The binder covers a face of the bacterial transcriptional regulatory protein WalR where a helix, several strands and their connecting loops meet. Arginines and lysines lie among exposed hydrophobic side chains across this surface.

The WalR sequence, which may represent a single domain, is: MTKKEIALLKLLIERRNEVVSREQILETVWGYDIYPSTRTVDNFILAFRKYFEVDPKIPQYFFSVRGVGYKFVCK

The binder is a nanobody that starts as: EVQLVESGGGTVQPGGSLRLSCEVSGTTSGISQSGWDRQAPGKQRELVATIAYNGNTYYADSVKGRFAISRDKDKNTVYLEMNNLKPEDTAVYYCDVQKESDSEPSAVVSWGQGTQVTVSS

The predicted pose of the binder on its target:
Amino acid sequence: MTKKEIALLKLLIERRNEVVSREQILETVWGYDIYPSTRTVDNFILAFRKYFEVDPKIPQYFFSVRGVGYKFVCK
Amino acid sequence: EVQLVESGGGTVQPGGSLRLSCEVSGTTSGISQSGWDRQAPGKQRELVATIAYNGNTYYADSVKGRFAISRDKDKNTVYLEMNNLKPEDTAVYYCDVQKESDSEPSAVVSWGQGTQVTVSS
Repeated sequence: MTKKEIALLKLLIERRNEVVSREQILETVWGYDIYPSTRTVDNFILAFRKYFEVDPKIPQYFFSVRGVGYKFVCK
Repeated sequence: EVQLVESGGGTVQPGGSLRLSCEVSGTTSGISQSGWDRQAPGKQRELVATIAYNGNTYYADSVKGRFAISRDKDKNTVYLEMNNLKPEDTAVYYCDVQKESDSEPSAVVSWGQGTQVTVSS
């Protein structure tokens, strides 16, 4: 995993069970001065599902909240 | 193709309750989440609540604590229980279903036609 992927994973785990907006993810992981489009965040979530979900199409941990952002859910 | 049939809308007084139902039929395999959106006159459609396949839920801040989303897997039906209704909850409520793919983290694949909820004194 890249440094940015690890940083995003840590953010989602630290704020587990909370929705983190795409904009908050960009600001926290890349900072305010230079950051990519929200599509890059989406691609990281897809990679996390590929790595960690039993079935990436029926996620148990990495949930999208459409129009808002993403949430890591743990029991 | 997925078909959605909504019911349960109506007119209630402030403080009242309604339960919306959305029966989901057709090609339902691969549905990862179901949800409700609403659109008030002159406003953009907003997400109200979602429920994931594993039961995990999300609520917009404006409805948290008053609305409850649930799902009956045996009936393929999604419910939205709305309590303590306020005039600002007046809107057309739309049911939706979502699928995930290798290229999209979430995509709505079907919407209902909507059911009107009116909260007026």

Numbering runs sequentially along each chain and follows no antibody scheme. All structures and changes in binding described here are computed, and none is measured in the laboratory. Each design is made from, and compared with, the best so far, called the parent.

The first design, S32->V + Y53->F, alters a CDR1 serine that grazes target K57 and I58 and a CDR2 tyrosine that rests on that isoleucine. Predicted binding is weaker, and the starting sequence remains the parent. The variant cannot be placed reliably on WalR, so no contacts explain the cost of removing the two hydroxyls.

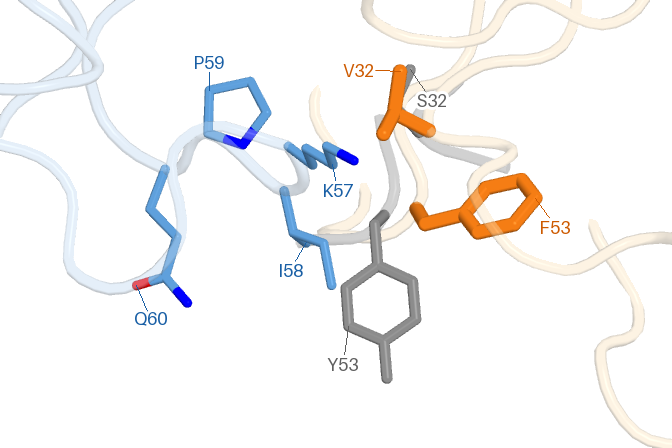
S32->V + Y53->F near WalR K57 to Q60, with old side chains in gray, new ones in orange and target residues in blue. Dashes in these pictures mark polar contacts in a single prediction; only those that persist from model to model count as bonds in the text.

In S34->M + N54->Y, the CDR1 serine has no lasting contact, while the CDR2 asparagine hydrogen-bonds to target Q60 and lies against F63. The modelled interaction gets stronger, and both replacements are carried forward. Binder M34 still has no steady partner, but Y54 spreads over target I58, P59 and Q60. A broad ring covering this loop is the likelier source of the gain, although an indirect effect of methionine is possible.

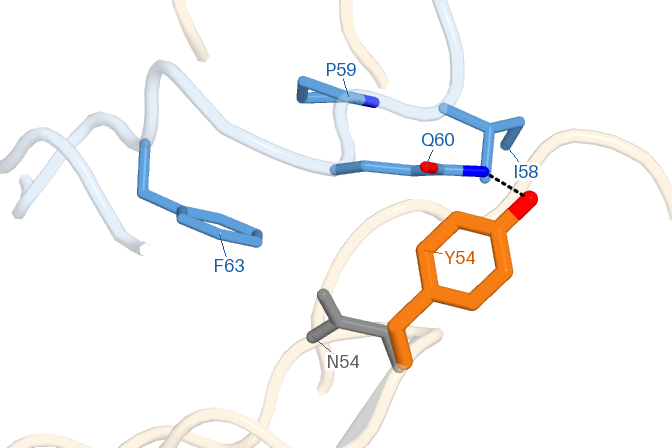
N54->Y beside WalR I58, P59, Q60 and F63.

Y54->N + E104->G reverts that loop-covering tyrosine and removes a CDR3 glutamate paired with target R39. This is a poorer predicted binder. The asparagine bonds to the backbone of target Q60 and meets F63, while the glycine only brushes target D42 and Y70. Lost ring packing, the lost salt bridge and a more flexible CDR3 could each contribute.

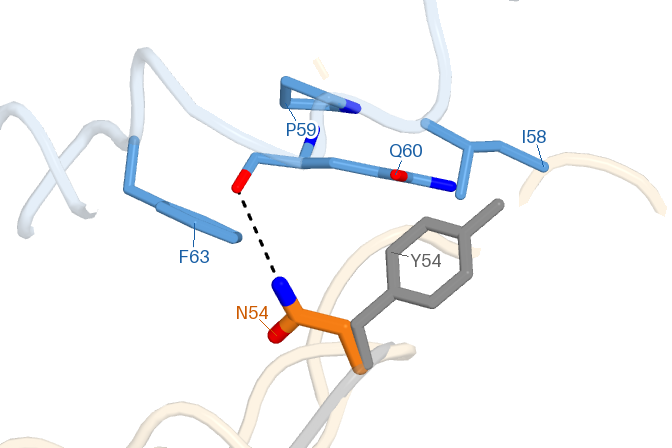
Y54->N with target I58, P59, Q60 and F63.

G30->F + S103->N changes a CDR1 glycine at the fringe of target K57 and I58, and a CDR3 serine whose backbone bonds to target R39. Predicted binding is essentially unchanged, so the parent stays. Phenylalanine reaches target I58 without evident benefit. Asparagine keeps the bond to R39, as is reasonable for a contact made through the main chain.

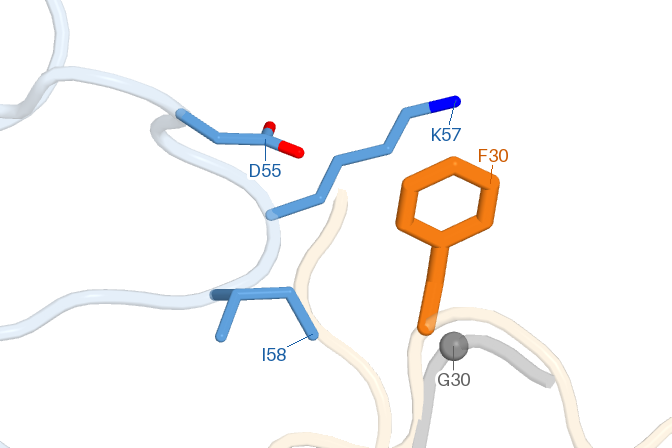
G30->F near WalR D55, K57 and I58.

Q33->Y + N56->E replaces a CDR1 glutamine bonded to the backbone of target S64, and a CDR2 asparagine that touches target F63 and V73 and hydrogen-bonds to K71. Predicted binding is stronger, making this design the parent. The tyrosine preserves the backbone bond and adds packing against target F63 and S64, while the glutamate forms a salt bridge with K71. Binder S32 also gains a bond to the backbone of target K57. Aromatic packing and charge pairing both plausibly help, but their shares cannot be separated.

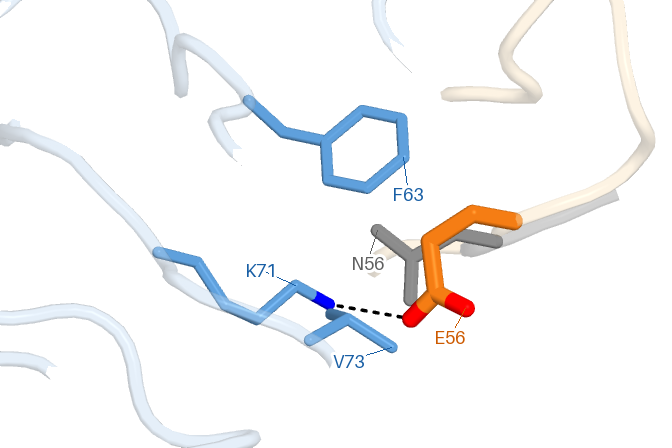
N56->E among target F63, K71 and V73.

Y33->Q + Q98->E takes the ring off target F63 and S64 and puts a charge on a CDR3 residue that hydrogen-bonds to target R66. The modelled interaction gets weaker. Binder E98 does form a salt bridge with the arginine, but Q33 keeps only the backbone bond and S32 loses its bond to target K57. Since binder D37 and D96 already pair with R66, another acid may add too little to offset the missing ring.

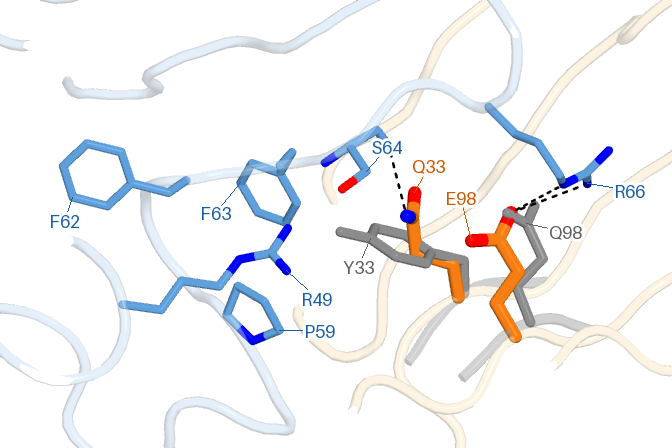
Y33->Q + Q98->E with WalR R49, F63, S64 and R66.

In Y33->K + T57->Q, the same tyrosine changes together with a CDR2 threonine whose backbone bonds to target K71. The result is a far poorer predicted binder, with no dependable docked arrangement. Lysine would sacrifice ring packing and bring positive charge near target R49, though this is conjecture and the glutamine may also matter.

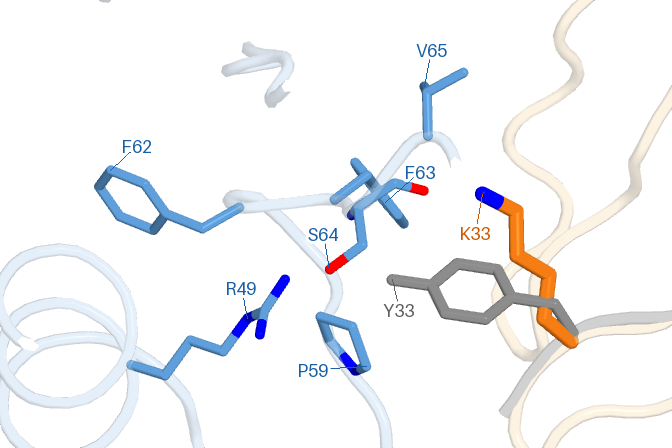
Y33->K laid onto the parent's pose, near target R49, F63 and S64.

S32->G + Y53->H alters the serine bonded to the backbone of target K57 and the tyrosine resting on target I58. Predicted binding is much weaker, and the complex is too uncertain to yield contacts. Glycine may loosen CDR1, and the smaller, more polar histidine may suit the isoleucine less well.

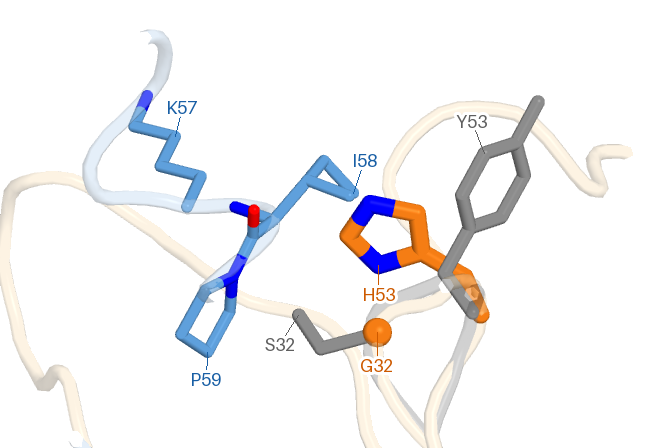
S32->G + Y53->H superimposed on the parent's pose, beside WalR K57, I58 and P59.

Y33->Q + Q98->Y revisits the tyrosine on target F63 and S64 and the glutamine on target R66. The modelled interaction gets far weaker. Binder Y98 both packs against and hydrogen-bonds to the arginine, but the ring contacts at position 33 vanish, and E100 loses its packing on target R49 and its bond to S64. This design differs from Y33->Q + Q98->E only at position 98, so tyrosine appears less suitable there than glutamate, perhaps because of its bulk or lack of charge.

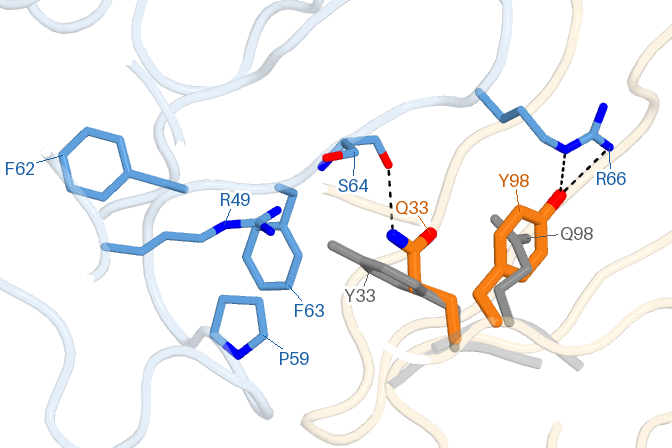
Y33->Q + Q98->Y with target R49, F63, S64 and R66.

T28->I + G30->Y changes two CDR1 residues, a threonine with no stable partner and the glycine that skims target I58. This design is a better predicted binder and becomes the parent. Binder I28 makes no steady contact, whereas Y30 lies across target K57 and I58. Elsewhere, binder Y33 gains a hydrogen bond to target R49, and binder D102 meets target P56 and pairs with K57. The new ring may help seat the nanobody around this loop. However, the earlier design with phenylalanine here brought no gain, so the hydroxyl, the accompanying replacements or the different parent may matter.

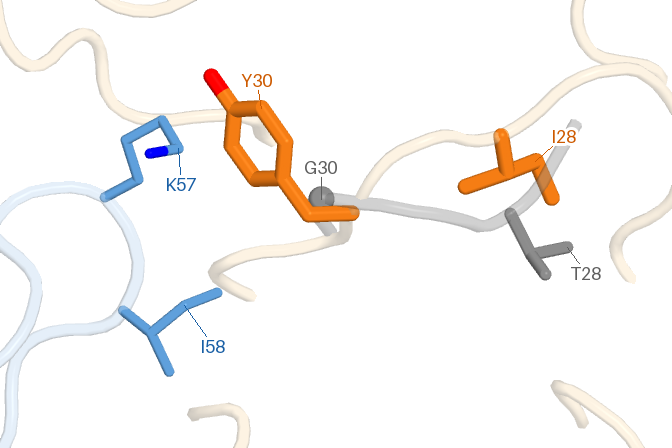
T28->I + G30->Y with WalR K57 and I58.

Q98->Y + S103->W enlarges two CDR3 residues, the glutamine hydrogen-bonded to target R66 and a serine now only glancing off target L46. Predicted binding is weaker. The tyrosine lies against the arginine without a hydrogen bond, and the tryptophan bonds through its backbone to target R39. Binder D102 loses its packing and Y33 its bond to target R49, suggesting that the larger residues shift CDR3 unfavorably.

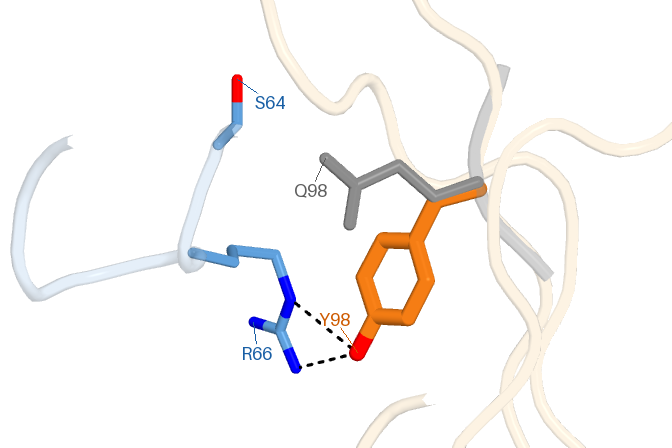
Q98->Y beside target S64 and R66.

Y33->V + E56->W replaces the tyrosine spanning target R49, F63 and S64 and the glutamate paired with target K71. The modelled interaction gets much weaker. Valine makes no lasting contact, tryptophan retains only target V73, and binder T57 loses its backbone bond to K71. Hydrophobic character alone seems a poor substitute for the reach of one residue and the charge of the other.

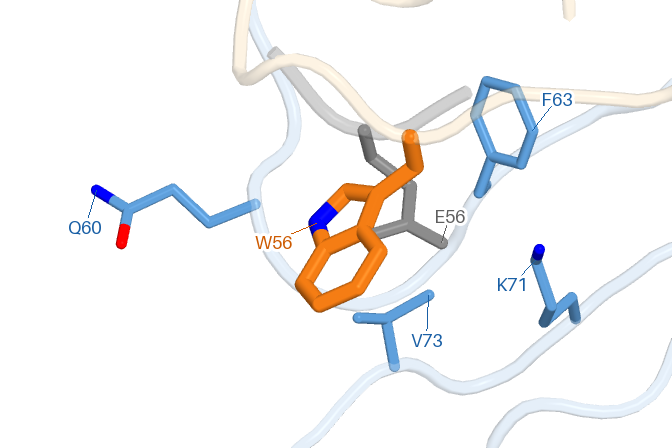
E56->W among WalR Q60, F63, K71 and V73.

In E100->D + E104->M, both in CDR3, the first glutamate pairs with target R49, bonds to S64 and lies along K57 and P59, while the second scarcely meets target L46. The design is a poorer predicted binder. Aspartate keeps the salt bridge but none of the other contacts, methionine stays peripheral, and binder D102 loses its pairing with target K57. Side-chain length therefore probably matters at position 100 as well as charge.

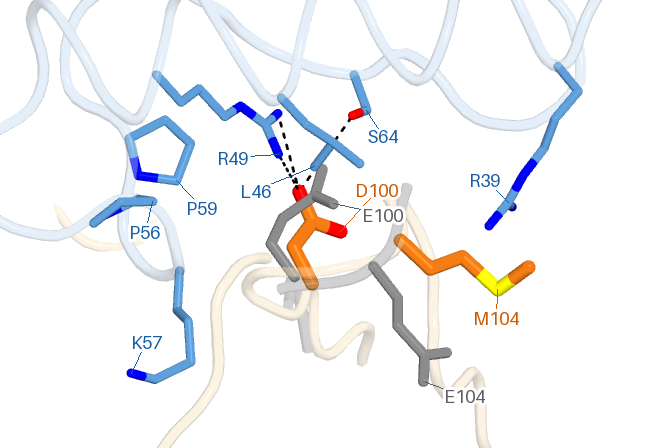
E100->D + E104->M with target R39, L46, R49, K57, P59 and S64.

Y30->L + S32->P changes the ring lying on target K57 and I58 and the serine bonded to that lysine's backbone. Predicted binding is weaker. Both new residues touch target I58, but neither holds K57, and binder D102 also lets go of it. Extra nonpolar contact with the isoleucine apparently does not repay releasing the lysine.

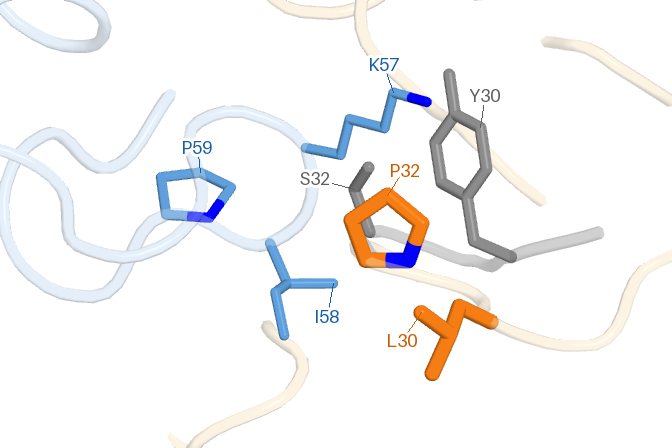
Y30->L + S32->P beside WalR K57, I58 and P59.

Y30->R + E100->N exchanges the same ring and the glutamate paired with target R49. The modelled interaction gets weaker. The new arginine touches only target I58, while the asparagine bonds to the backbone of target P56 and rests on K57, with no salt bridge. Making the binder more positive beside this basic patch is a likely cause.

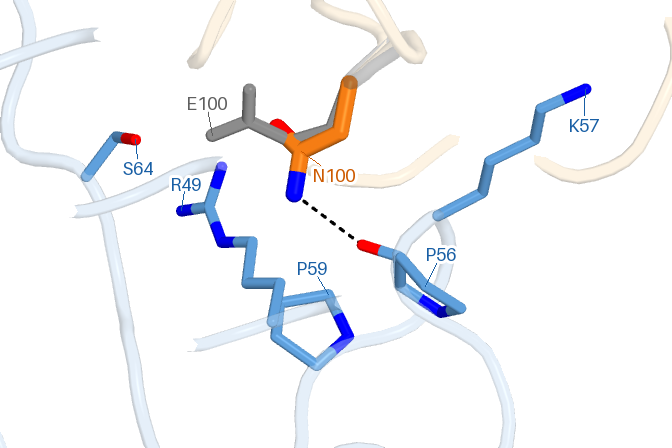
E100->N near target R49, P56, K57, P59 and S64.

E100->Y + D102->S replaces the CDR3 acids that pair with target R49 and K57, respectively. Predicted binding is far weaker. The tyrosine settles against target L46 and K57, and the serine hardly reaches L46. Both salt bridges are gone, and the added packing seems unable to compensate.

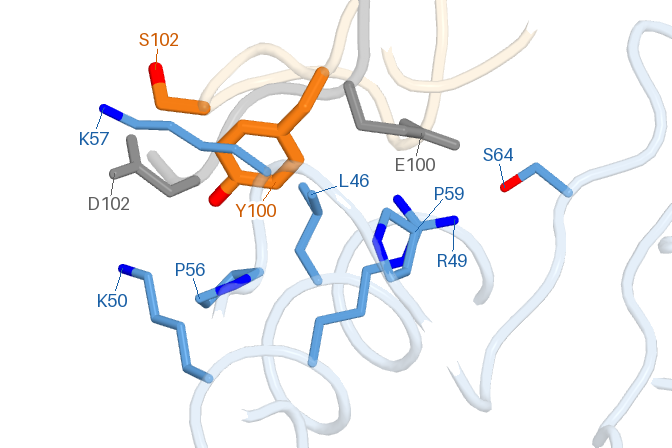
E100->Y + D102->S with WalR L46, R49, P56 and K57.

Y54->F + Y58->D alters two CDR2 tyrosines, the first on target I58 and Q60 and the second on target V19 and V65. This is a much poorer predicted binder. Phenylalanine keeps the same partners, whereas aspartate leaves the valines for a salt bridge with target K71. Uncovering that hydrophobic patch is the more likely cause, although neither replacement is tested alone.

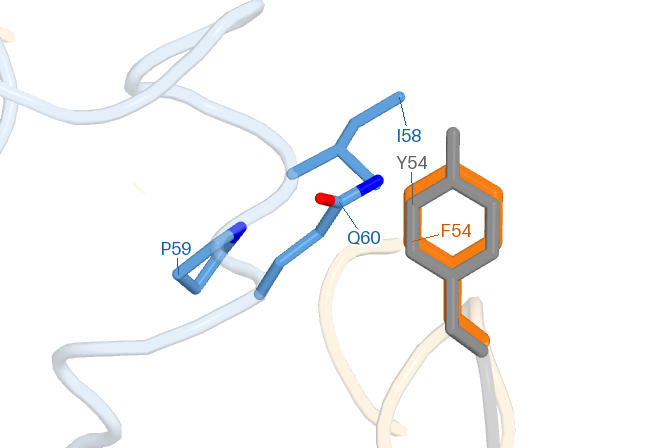
Y54->F beside target I58, P59 and Q60.

Y30->T + Y33->H replaces the CDR1 tyrosines, one over target K57 and I58 and the other against target R49, F63 and S64. The modelled interaction gets far weaker. Threonine only grazes the isoleucine, and histidine keeps just the bond to the S64 backbone. The smaller side chains appear unable to fill either site, even though histidine is aromatic.

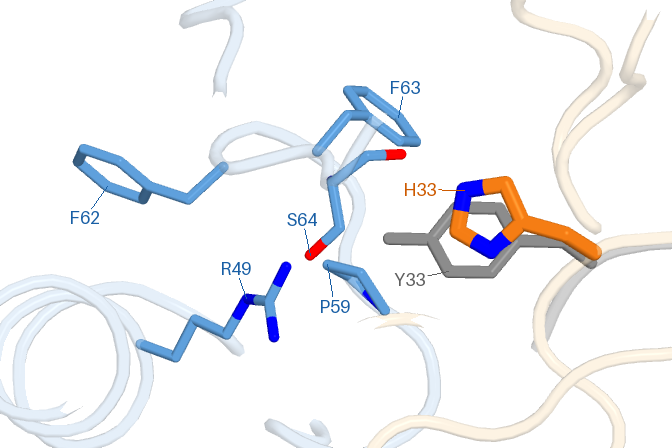
Y33->H near WalR R49, F63 and S64.

Y54->D + E104->D changes the tyrosine on target I58 and Q60 and the glutamate at the edge of target L46. Predicted binding is much weaker, and no trustworthy placement emerges to explain why. One possibility is that a short, charged side chain is poorly suited to covering the isoleucine.

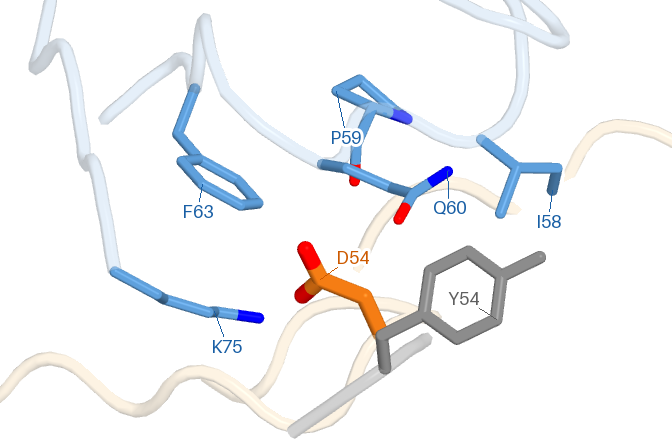
Y54->D laid onto the parent's pose, with target I58, P59, Q60 and F63.

The best design overall carries T28->I + G30->Y + Q33->Y + S34->M + N54->Y + N56->E. It is a far better predicted binder than the starting nanobody, although its interface is modelled with only moderate confidence.

Its sequence is: EVQLVESGGGTVQPGGSLRLSCEVSGTISYISYMGWDRQAPGKQRELVATIAYYGETYYADSVKGRFAISRDKDKNTVYLEMNNLKPEDTAVYYCDVQKESDSEPSAVVSWGQGTQVTVSS

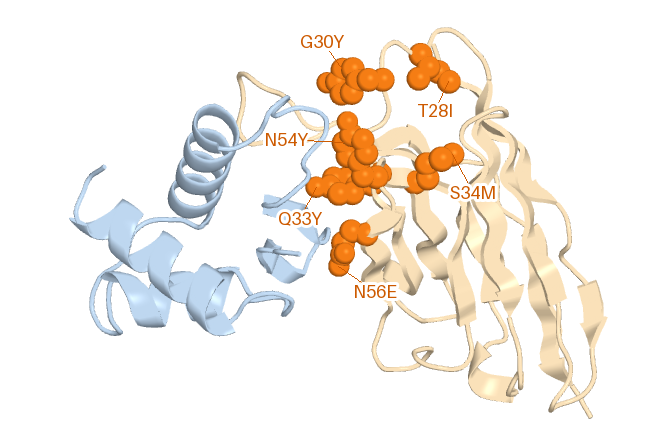
The whole final complex, with WalR in pale blue, the nanobody in pale orange and side chains that differ from the start as orange spheres.

On this face of WalR, the predictions favor aromatic rings over the exposed hydrophobic residues and acids opposite the basic ones. Binder tyrosines 30, 53 and 54 cover the loop around target I58, and binder S32 bonds to its backbone. Binder Y33 combines packing on target F63 with hydrogen bonds to R49 and S64, and binder Y58 covers target V19 and V65. Among the binder's acids, E56 pairs with target K71, D102 with target K57, and the framework D37 and CDR3 D96 with target R66. Position 100 appears best served by glutamate, which is long enough to engage target R49 and S64 together.

Because the replacements come in pairs, these preferences are inferences. The predictions argue against shrinking the interface tyrosines or trading them for charged residues, removing the acids that face target R49, K57 and K71, and placing a bulky ring at binder position 98. They favor a new salt bridge where the surrounding aromatic packing is preserved.